User: The target is a bacterial DUF4303 domain-containing protein: MSDFPSVDFFRVLQRRMNDNSDKFRALGFTDSRAVFAVRADDELEDDRYFGAVFEVYDCTEICELEASEVEAYDPDWILEADCADWREMIANIRAEGAADSDHTLNRLSLLGHPFRIHGVDQTRVDVFHRQQLSYQEFFDQAAEG
The starting design is a 73-residue minibinder: DEEVERELALYAEAYLETGEAESEAEALAAMRGLADAVMSDEDTEEYEREMSKNPEGRSLFYRVVAFAFQLRR
Where do they meet?

Model: In the binder's first helix, E3, R6, E7, L10 and Y11 face target S101, D102, N106, R107 and L110. Its fourth helix runs past target Q122, D126, H129, R130 and L133, with binder R63 reaching target N106 and S109. All structures and binding outcomes here are computed, not measured.

User: What does E7F/L10I do?

Model: The pair is expected to hurt and is dropped. Binder E7 forms a salt bridge with target R107, and binder L10 rests against target R107 and L110. Phenylalanine removes the charge, but the variant cannot be placed reliably, so its contacts are unknown.

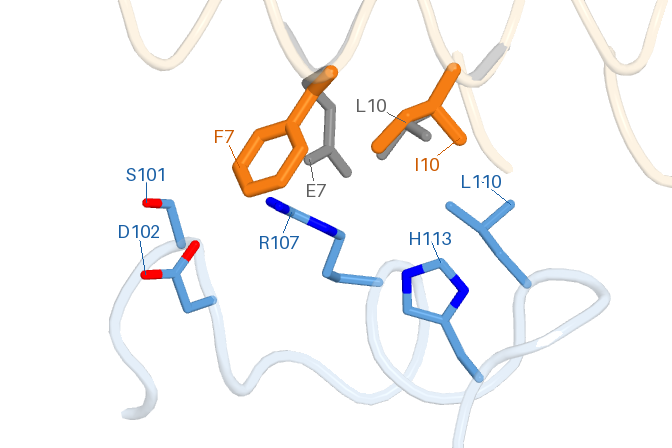
E7F/L10I overlaid on the earlier pose near target R107 and L110, with old side chains gray, new ones orange and target residues blue. Only one of the repeated predictions is pictured each time, with dashes for its possible hydrogen bonds; the text counts only contacts that most of the models share.

User: And L10Q/Y11F?

Model: Predicted affinity falls. The binding geometry is uncertain, but glutamine makes a hydrophobic contact polar, and phenylalanine lacks the hydroxyl for binder Y11's hydrogen bond to target N106. Either could be responsible.

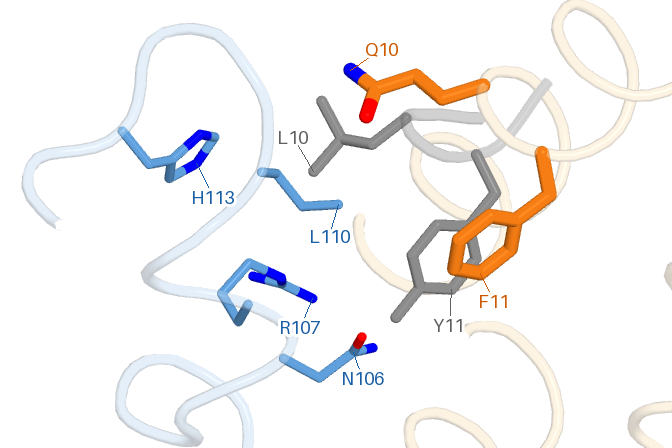
L10Q/Y11F beside target N106, R107 and L110.

User: What about R6T/R58K?

Model: The calculation disfavors it. Binder R6 and R58 form salt bridges with target D102 and D126, respectively. Threonine gives up one charge and lysine shortens the other's reach, though no dependable structure shows which matters.

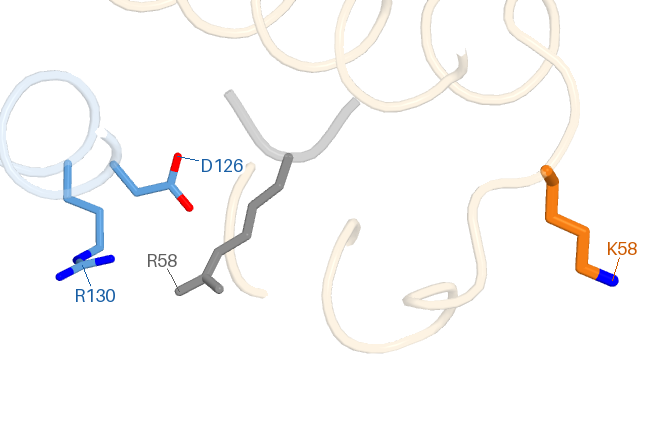
R58K overlaid on the earlier pose near target D126 and R130.

User: How does E7F fare alone?

Model: It is predicted to be deleterious. The phenylalanine's placement is unclear, but the result suggests that the starting design relies on its salt bridge to target R107.

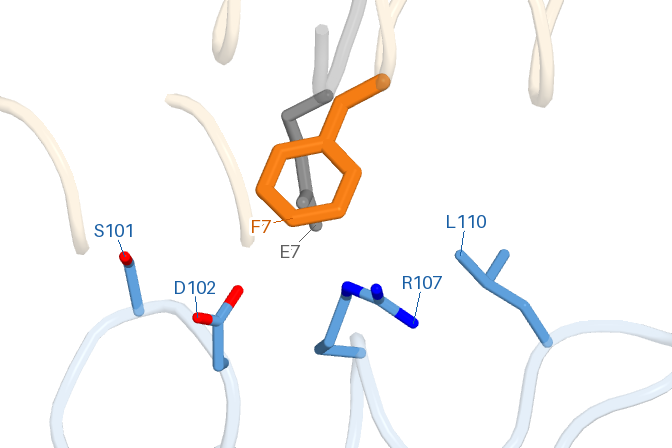
E7F near target S101, D102 and R107.

User: And L10V?

Model: The modelled interaction gets weaker, so the starting design remains the best design so far. Valine is shorter than leucine and may not reach target R107 and L110, although there is no trustworthy pose to confirm this.

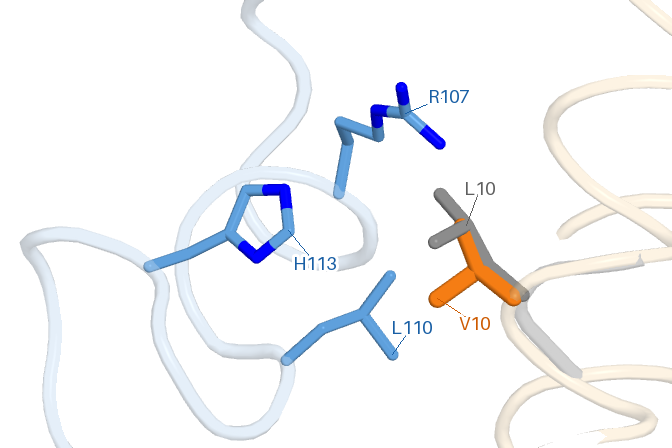
L10V beside target R107, L110 and H113.

User: What happens with S59V, in the fourth helix?

Model: Predicted affinity rises, and V59 is kept. Serine hydrogen-bonds to target Q122 and D126 and touches H129. Valine retains only the H129 contact, which binder R63 now loses. Nonpolar packing against that ring seems worth more than the polar bonds, perhaps because water competes for them.

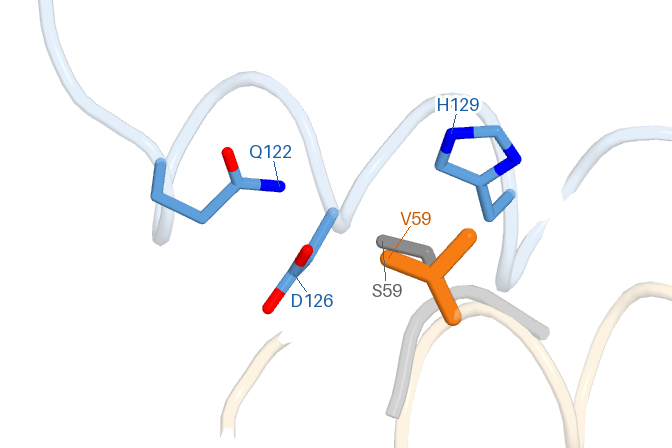
S59V with target Q122, D126 and H129.

User: What does A66N do on top of that?

Model: It is expected to help and is carried forward. Alanine lies against target Q132 and L133, whereas asparagine meets N106 and Q132 and hydrogen-bonds to the H129 backbone. That bond plausibly outweighs binder R63's loss of some contact with target N106.

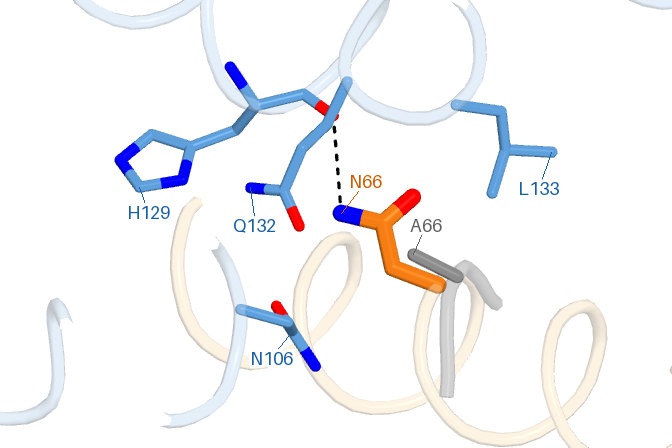
A66N among target N106, H129, Q132 and L133.

User: How about R63D?

Model: Predicted affinity falls sharply, so R63 stays. The arginine hydrogen-bonds with target N106 and S109 and leans on L110. The variant has no reliable pose, but a short, negative side chain probably suits neither the backbone carbonyls nor the leucine there.

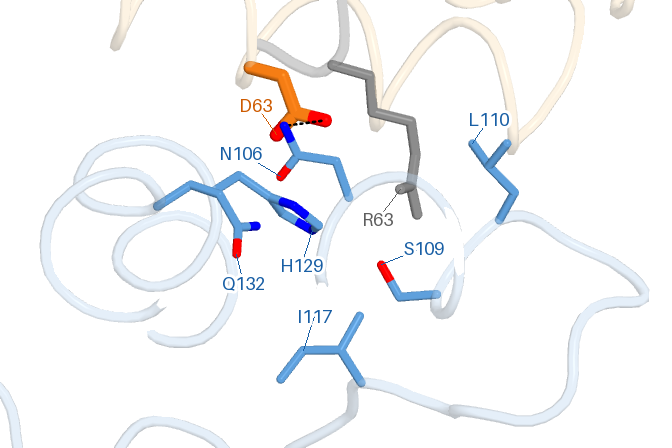
R63D near target N106, S109 and L110.

User: And going back to serine with V59S?

Model: The reversal is strongly disfavored, and V59 stays. The binder no longer settles into a clear position, which supports the idea that valine's packing against target H129 matters even with binder N66 present.

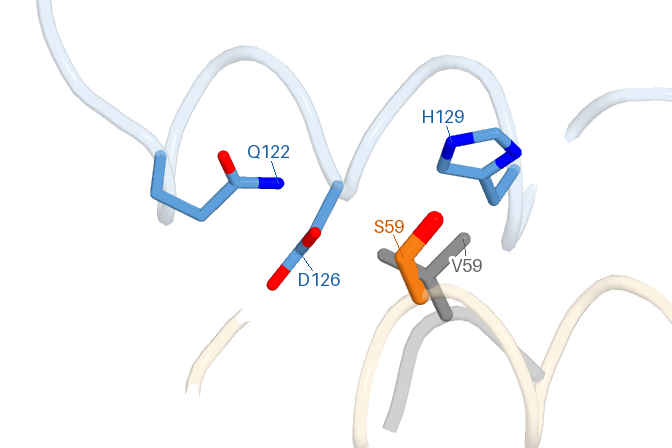
V59S beside target Q122, D126 and H129.

User: What does F67W do?

Model: It is expected to hurt and is set aside. Either ring only grazes target N106, but with tryptophan, neighboring binder N66 loses its packing against that residue. The extra bulk may disturb the site while adding nothing.

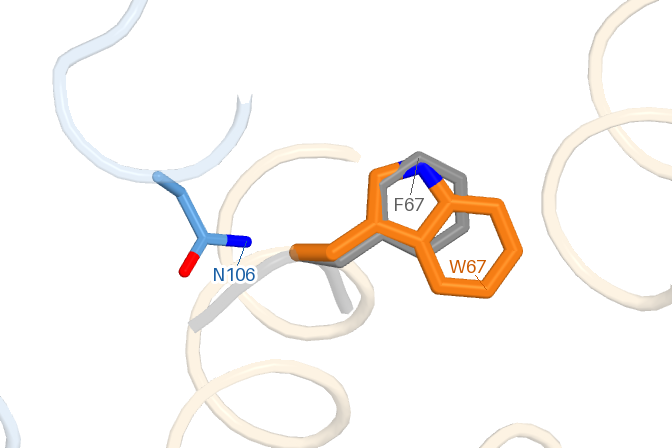
F67W next to target N106.

User: What about R63H?

Model: This change is predicted to be beneficial and joins the best design so far. Histidine keeps the backbone-mediated hydrogen bonds with target N106 and adds a bond to its side chain. It still touches target L110, and rests against S109 instead of bonding to it.

In the first helix, binder Y11 regains its contact with target L110, and binder R6 its salt bridge to target D102, albeit near the like-charged R107. The compact ring may let both helices seat better.

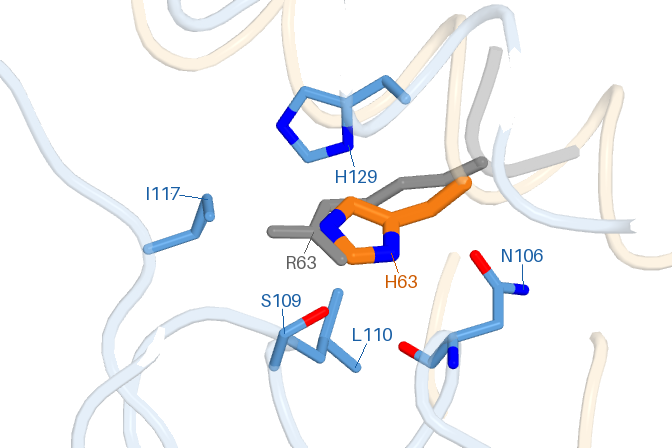
R63H among target N106, S109 and L110.

User: And H63Q/R73I?

Model: The modelled interaction gets much weaker, so neither is kept. Glutamine hydrogen-bonds to target S109 but loses the bonds histidine's ring makes with N106, while binder N66 parts from target Q132. At the binder's tail, isoleucine gives up a salt bridge to target E137 and only brushes L27. This trial cannot separate those losses.

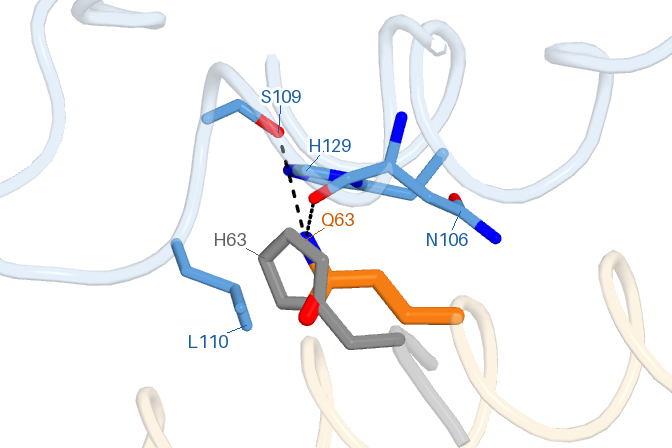
H63Q near target N106, S109 and L110.

User: What happens with E7F/L60I?

Model: The calculation favors the pair, and both are kept. Binder F7 trades the salt bridge with target R107 for packing against S101 and R107. Binder I60, like the leucine before it, hardly reaches target L110. Binder A14 now meets target L111, and binder R6 is no longer close to target R107's positive charge.

E7F alone is disfavored in the starting design, so the difference may come from L60I or from the fourth-helix changes already in place.

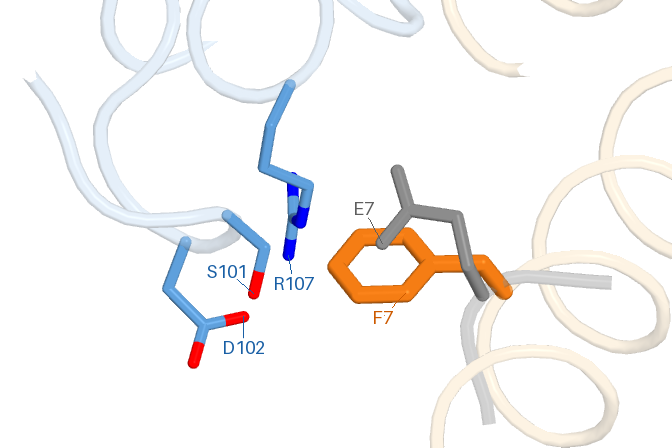
E7F beside target S101, D102 and R107.

User: How does A35Y fare?

Model: Predicted affinity rises, so Y35 is retained. This position is in the binder's second helix, and neither side chain makes a lasting contact with the target. The contacts do not explain the gain.

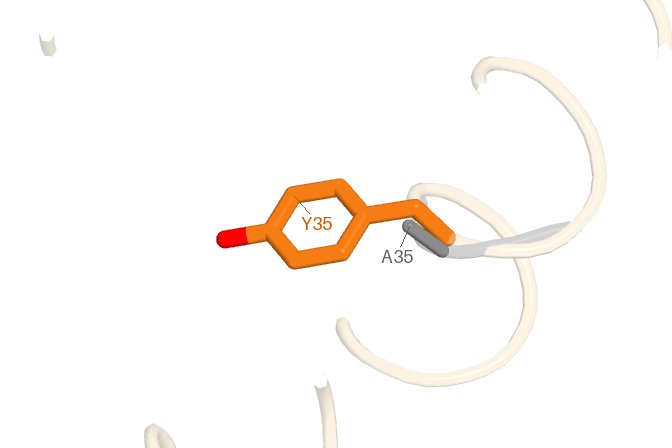
A35Y, with no target residue close enough to draw.

User: And P55T/Q70L?

Model: The modelled interaction gets stronger, and both carry forward. Threonine touches target Q122 just as proline does. Leucine keeps glutamine's contacts with target T104 and L133 and extends to Q136. Broader nonpolar packing is a plausible cause, but replacing proline could also affect the helix, so neither change gets sole credit.

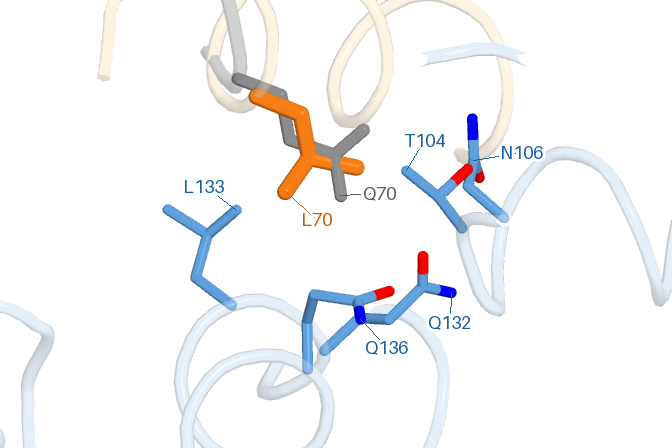
Q70L among target T104, L133 and Q136.

User: What does returning to arginine with H63R do?

Model: It is predicted to be deleterious, and H63 stays. Arginine recovers hydrogen bonds to target S109 but loses histidine's bond to the N106 side chain, and binder A14 comes away from target L111. Bonding to target S109 apparently does not compensate.

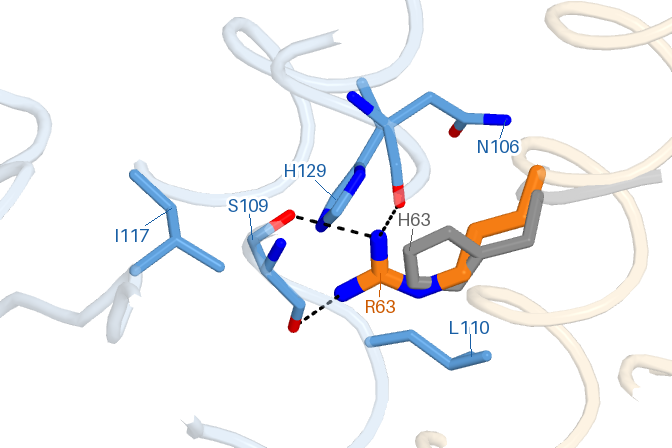
H63R with target N106, S109 and L110.

User: And H63L?

Model: Predicted affinity falls steeply, and the change is dropped. Leucine still sits against target N106 and L110, and its backbone still bonds to N106, but its side chain cannot hydrogen-bond. Binder L10, A14 and N66 also lose packing with target L110, L111 and N106, respectively. Filling the space seems insufficient here.

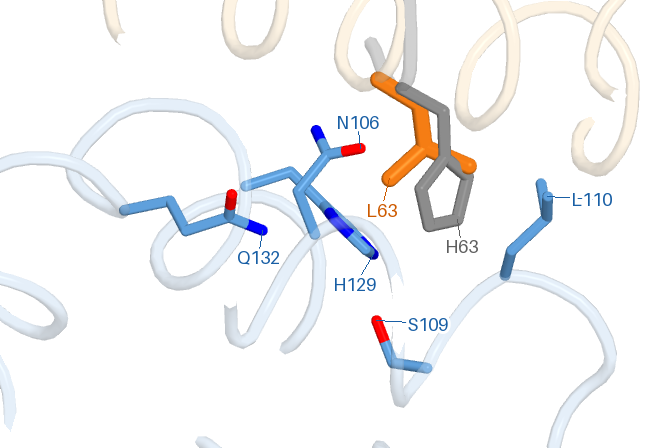
H63L near target N106, S109 and L110.

User: Which design comes out best overall?

Model: The best carries E7F/A35Y/P55T/S59V/L60I/R63H/A66N/Q70L: DEEVERFLALYAEAYLETGEAESEAEALAAMRGLYDAVMSDEDTEEYEREMSKNTEGRVIFYHVVNFAFLLRR
Its predicted binding is far stronger than the starting design's, and its interface is modelled with confidence.

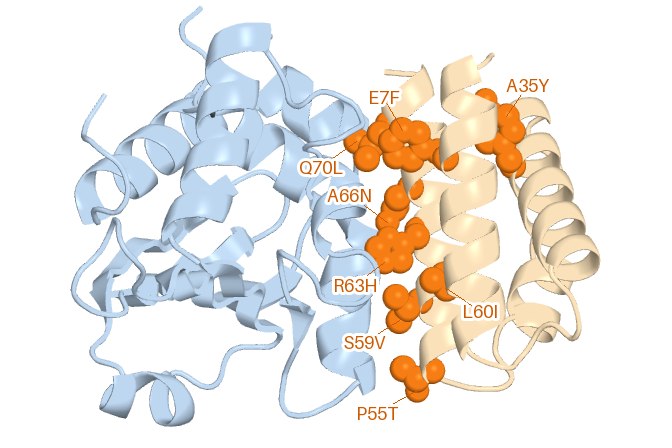
The whole final complex, with the target pale blue, the binder pale orange and side chains that differ from the start as orange spheres.

User: What does this target want from a binder?

Model: The predictions favor a fourth helix with a polar center and nonpolar flanks. At the center, binder H63 hydrogen-bonds to both the backbone and side chain of target N106, and binder N66 bonds to the backbone of target H129. On the flanks, binder V59 and Y62 cover target H129, while binder F69 and L70 cover target L133.

In the first helix, the favored design lays hydrophobic and aromatic side chains, F7, L10, Y11 and A14, across target R107, L110 and L111. Binder R6, R58 and R73 pair with target D102, D126 and D140, though none of these arginines is tested alone. Binder F7, T55, I60 and L70 are favored only in paired changes, and Y35 for no visible reason.

The calculation argues most strongly against aspartate or leucine at binder position 63, serine at 59, and H63Q/R73I together. It also prefers histidine to arginine at 63, leucine to valine at 10, and phenylalanine to tryptophan at 67.